# Side-chain swaps in a minibinder against a bacterial SRPBCC family protein

Target, the SRPBCC family protein: MTINVNVDLGYEFEVKAGIKEVFDVLSDIPVAASHYPKVDKLVDLGKDTFRWEFEKIGIAQFHLQTIFACKYASNRAKGTINWTPVKGEGNGLIEGGWKLTDKKKSTKIVLSLTGELTLPVPGLLKMVITPLVKSEFEKMTDQWVANLSKRFGGEV

Starting minibinder: NNLLAWLTDYASRGANGETSGGETPSERVESAIRMLDVLARSLTDVIQAEEAAGNEENAEEAEFFREMLAHVPAVRVELLRLLREARERDAAQ

Binding was never measured; all structures and outcomes here are computed predictions.

## Helix 2 and the loops

The flag on V38I was a possible no-op for predicted affinity, so the start remained the best design so far. On binder helix 2, Val38 sat against target Pro131, Leu132 and Ser135. Isoleucine, similarly branched and nonpolar, kept Pro131 and Leu132 but lost Ser135. Binder Arg28 also came near the like-charged target Lys38.

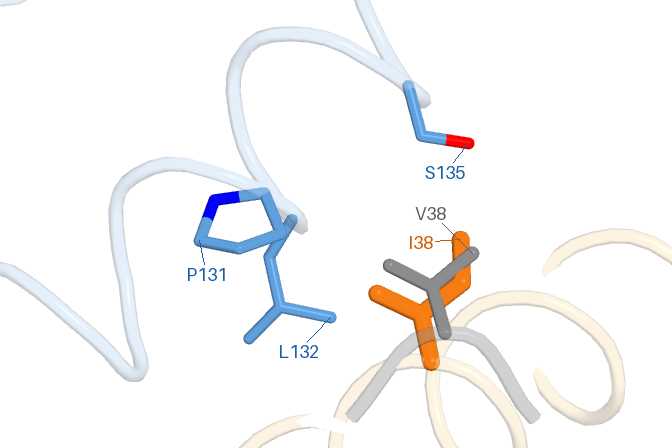
V38I, old side chain gray and new orange, with target Pro131, Leu132 and Ser135 in blue. Throughout, dashed lines are the polar contacts of just the one model drawn; only those that persist from model to model count as bonds in the text.

For L3P/G21S/R34K, predicted binding showed a gain, and this candidate became the best design so far. In the binder's loops, Leu3 and Gly21 had only grazed the target. Pro3 now rested on target Ala60, their backbones hydrogen-bonded, and Ser21 bonded to the backbone of target Ser34. On helix 2, Lys34 kept Arg34's contact with target Lys139 but lost its salt bridge to Glu136. No single swap could take the credit.

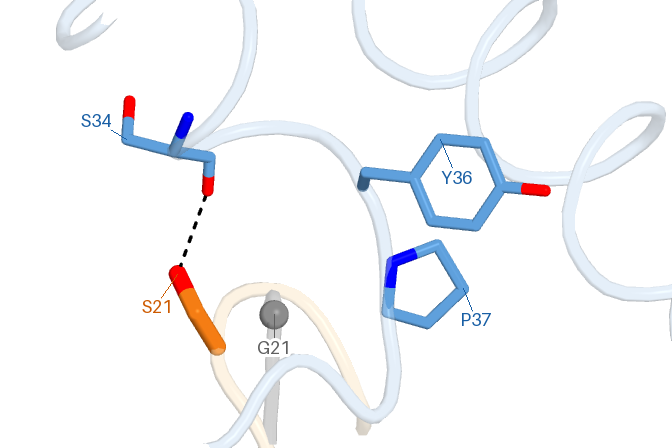
G21S beside target Ser34, Tyr36 and Pro37.

## Helix 1 and the central contacts

Tried W6L/R28H/V38T; modelled binding dropped steeply, and the swaps were discarded. Trp6 on binder helix 1 had covered target strand residues Ile57 and Gly58, while Arg28 on helix 2 had paired with target Glu55. The candidate could not be placed reliably. A lost ring, a lost charge or a hydroxyl at nonpolar position 38 could each have contributed.

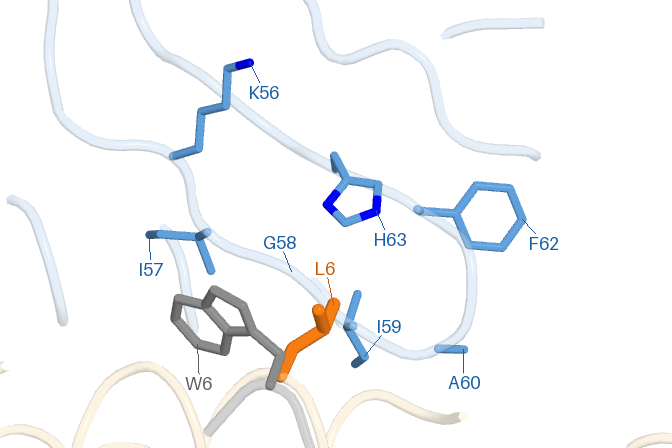
W6L overlaid on the earlier design's pose, near target Lys56, Ile57, Gly58 and Ile59.

Y10A/S42T/E61Q was flagged for a large predicted affinity loss and set aside. Binder Tyr10 on helix 1 had hydrogen-bonded to target Lys38 and Glu55, Ser42 on helix 2 had touched target Val128, and Glu61 on helix 3 had skimmed target Leu124. Alanine cannot make tyrosine's side-chain bonds, but with several swaps and no dependable complex, the cause stayed open.

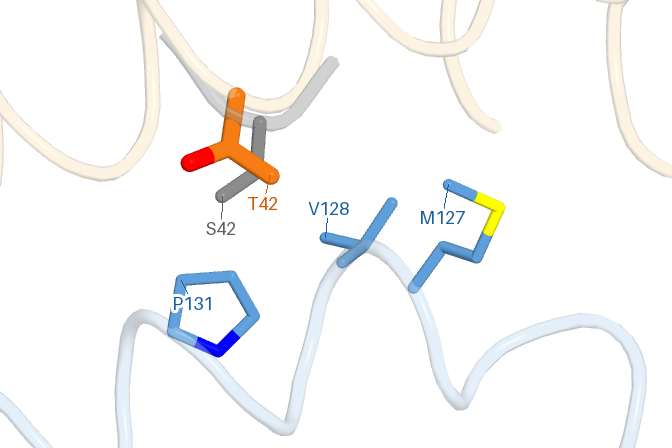
S42T with target Met127, Val128 and Pro131.

Predicted binding was examined for V38L, and the result was a large loss against the best design so far, so valine stayed. No trustworthy pose showed how leucine met target Pro131, Leu132 and Ser135. Since isoleucine had been tolerated, shape seemed likelier than size as the cause: leucine branches farther from the backbone and may fit this target helix poorly.

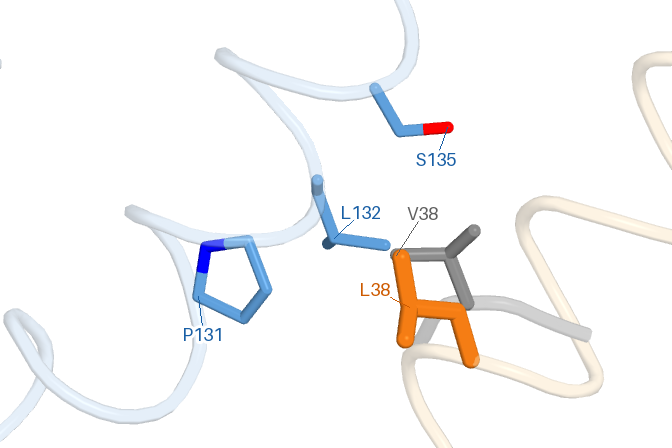
V38L facing target Pro131, Leu132 and Ser135.

Tried W6Y; binding fell sharply, per model, and tryptophan was kept. The binder's placement became uncertain with this swap alone. Its Trp6 had lain over target Ile57 and Gly58, and because glycine leaves the backbone exposed, a broad indole may cover that strand better than tyrosine's smaller ring.

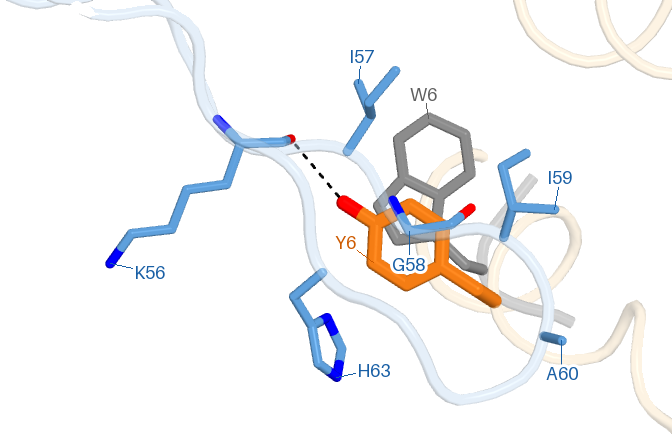
W6Y near target Lys56, Ile57, Gly58 and Ile59.

## The nonpolar face of helices 2 and 3

The flag on F65W was a predicted affinity loss, and the swap was left behind. On binder helix 3, either ring contacted target Leu124, Leu125 and Val128. Elsewhere, binder Glu27 gained a hydrogen bond to target Gln143, and binder Tyr10 lost its bond to target Glu55. These contacts did not clearly explain the decline.

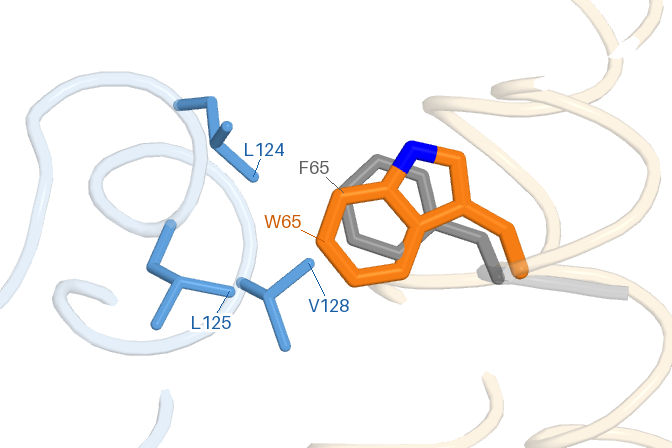
F65W against target Leu124, Leu125 and Val128.

For L39E, computed binding came out far below the best design so far, which kept its leucine. Leu39 on binder helix 2 had leaned against target Ile59, whereas the glutamate candidate had no well-defined pose. Burying a charge against a hydrophobic side chain was the probable cost.

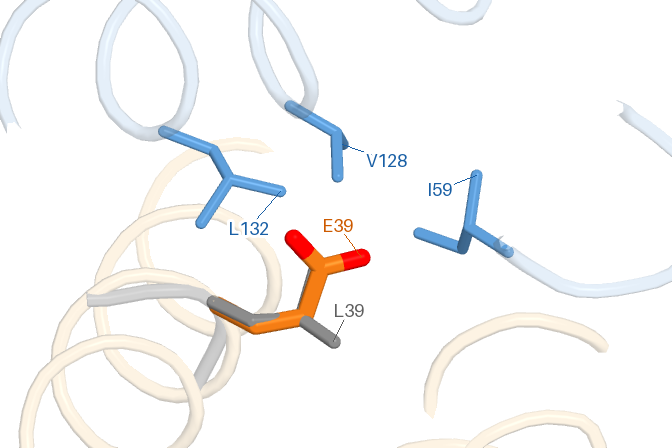
L39E overlaid on the earlier design's pose, with target Ile59, Val128 and Leu132.

Tried W6M/M35K/F64I; predicted binding dropped heavily, and the candidate was rejected. The binder docked differently. Its residue 6 left target Ile57 and Gly58 for Ile59 and Glu136. Residue 35 on helix 2 left target Leu132 and Glu136 for Pro131, Ser135 and a salt bridge to Glu138, while residue 64 on helix 3 remained peripheral. The new contacts apparently could not replace the original packing.

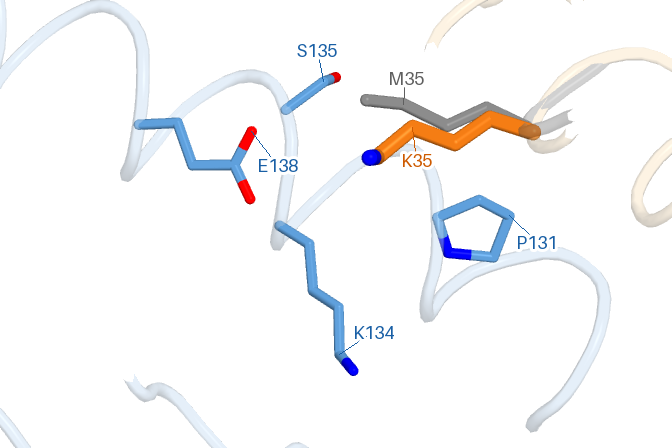
M35K with target Pro131, Lys134, Ser135 and Glu138, the earlier binder overlaid on this candidate's pose.

S20D/M35Q/F64L drew a flag for a large predicted affinity loss and was not kept. Binder loop residue Ser20 had touched target Lys38 and hydrogen-bonded to its backbone, while binder Phe64 had only brushed target Ala60 and Leu125. No reliable complex emerged. Aspartate may have disturbed the loop's bond, or polar Gln35 may have suited target Leu132 less than methionine did.

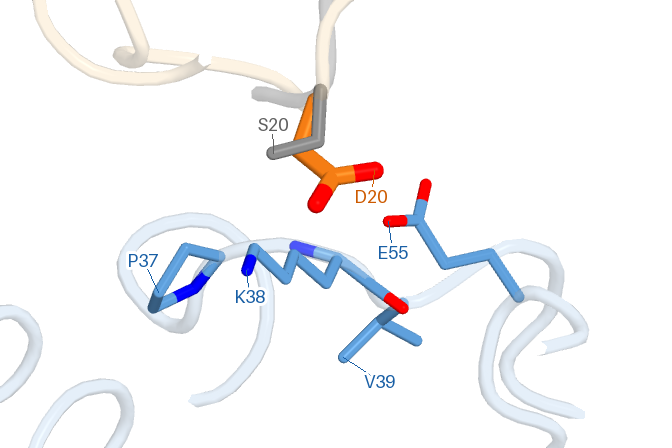
S20D overlaid on the earlier design's pose, with target Pro37, Lys38, Val39 and Glu55.

Modelled binding was examined for Y10F/G22E/S42P, and the result was a large loss, leaving the best design so far unchanged. In the binder, Phe10 lacked the hydroxyl for bonding to target Lys38 and Glu55, Glu22 added charge to a loop near target Gln143 and Asn147, and Pro42 risked kinking helix 2 opposite target Val128. The pose was too doubtful to favor any one explanation.

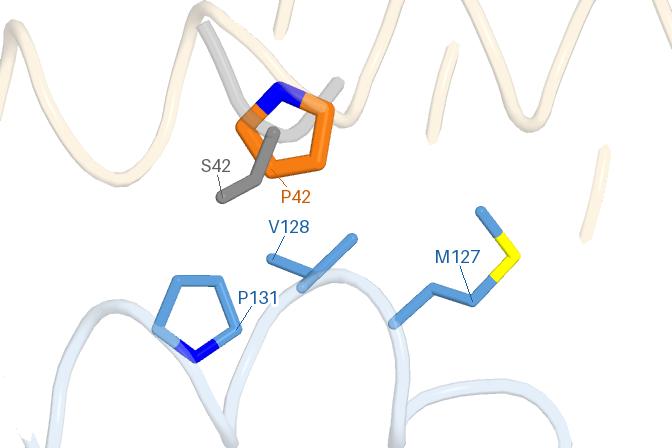
S42P beside target Met127, Val128 and Pro131.

Tried M35W; expected binding fell a long way, and methionine stayed. Binder Met35 had fitted against target Leu132 and Glu136, but the tryptophan candidate found no convincing placement. A rigid indole was probably too bulky for a space occupied by a slim, flexible chain.

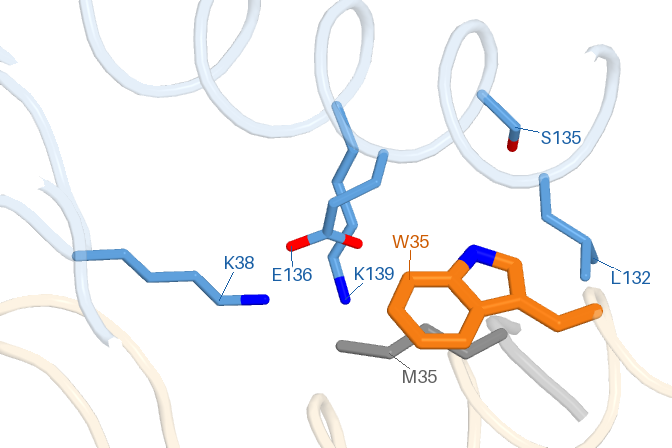
M35W among target Lys38, Leu132, Ser135, Glu136 and Lys139.

## The polar positions of helices 2 and 3

The flag on K34R was a predicted affinity gain, making this candidate the best design so far. Back on binder helix 2, arginine kept the contact with target Lys139 and restored the salt bridge to Glu136. Its broad guanidinium group presumably reached that carboxylate better than lysine's amine. The gain came despite the nearby positive charge of target Lys38 and the loss of binder Tyr10's bond to target Glu55.

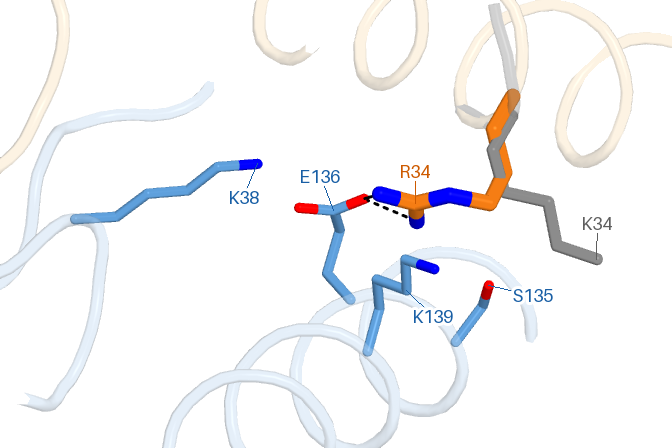
K34R with target Lys38, Ser135, Glu136 and Lys139.

For E61A, predicted binding was about level with the best design so far, and the swap was not adopted. Binder Glu61 had rested against target Leu124, which alanine scarcely reached. That helix 3 contact therefore seemed to contribute little.

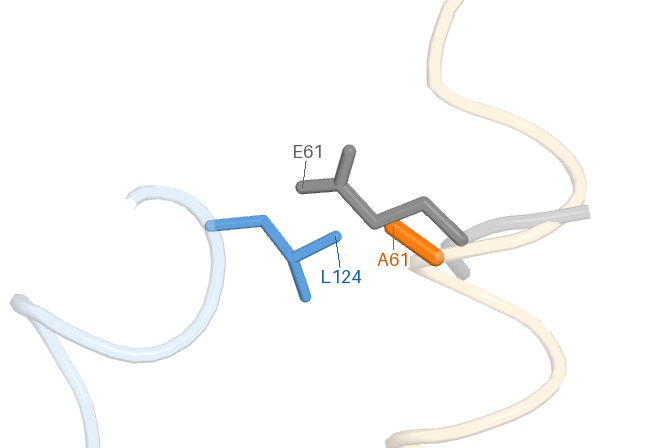
E61A next to target Leu124.

Tried S31G/R34A/F65W; binding dropped sharply, per model, and the swaps were discarded. On binder helix 2, Gly31 lost serine's hydrogen bond to target Lys38, and Ala34 lost the salt bridge to target Glu136. On helix 3, Trp65 touched target Val128 and bonded to the Leu124 backbone, while binder Phe64 picked up target Leu125. F65W alone had cost less in an earlier background, suggesting that the helix 2 swaps added to the damage.

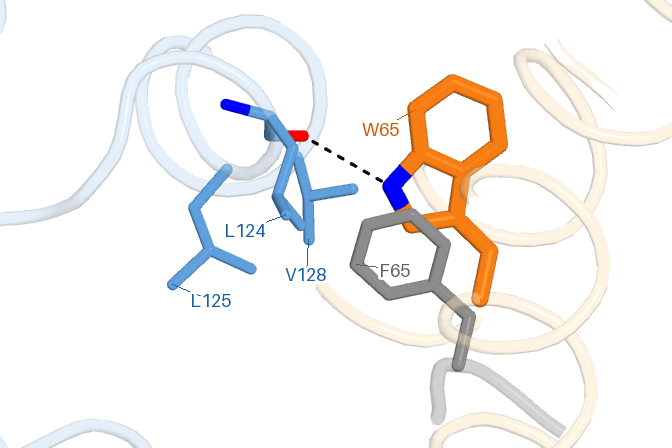
F65W in this combination, with target Leu124, Leu125 and Val128.

## The whole interface

The best design overall was the K34R candidate: NNPLAWLTDYASRGANGETSSGETPSERVESAIRMLDVLARSLTDVIQAEEAAGNEENAEEAEFFREMLAHVPAVRVELLRLLREARERDAAQ

With Arg34 restored, it differed from the start only by L3P/G21S, two swaps never tested separately. Its predicted binding was far better than the start's, and its interface was modelled with confidence.

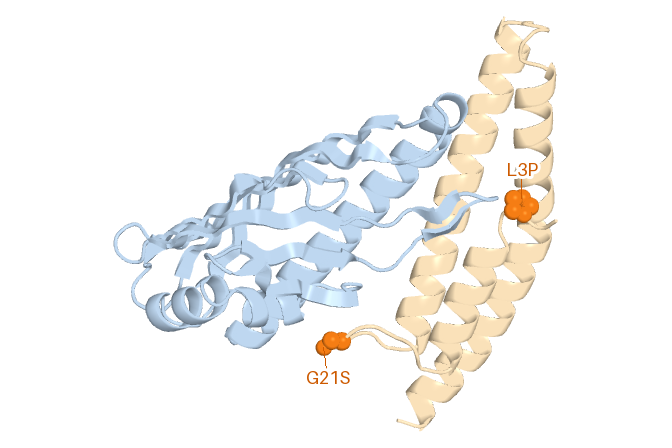
The final complex, target pale blue and binder pale orange, with side chains that differ from the start as orange spheres.

The predictions favored a binder with closely fitted nonpolar side chains: broad Trp6 over target Ile57 and Gly58, Leu39 against target Ile59, flexible Met35 against target Leu132, valine or isoleucine at 38 beside target Pro131, and Phe65 on target Leu124, Leu125 and Val128. Around these, they favored Arg34 paired with target Glu136, and Pro3 together with Ser21 in the loops. Binder Tyr10 and Ser31, bonding to target Lys38, and Arg28, pairing with target Glu55, also looked worth keeping, although they were changed only in combinations.

The predictions argued against tyrosine at binder position 6, lysine at 34, leucine at 38, a negative charge at 39, and the bulk of tryptophan at 35 or 65.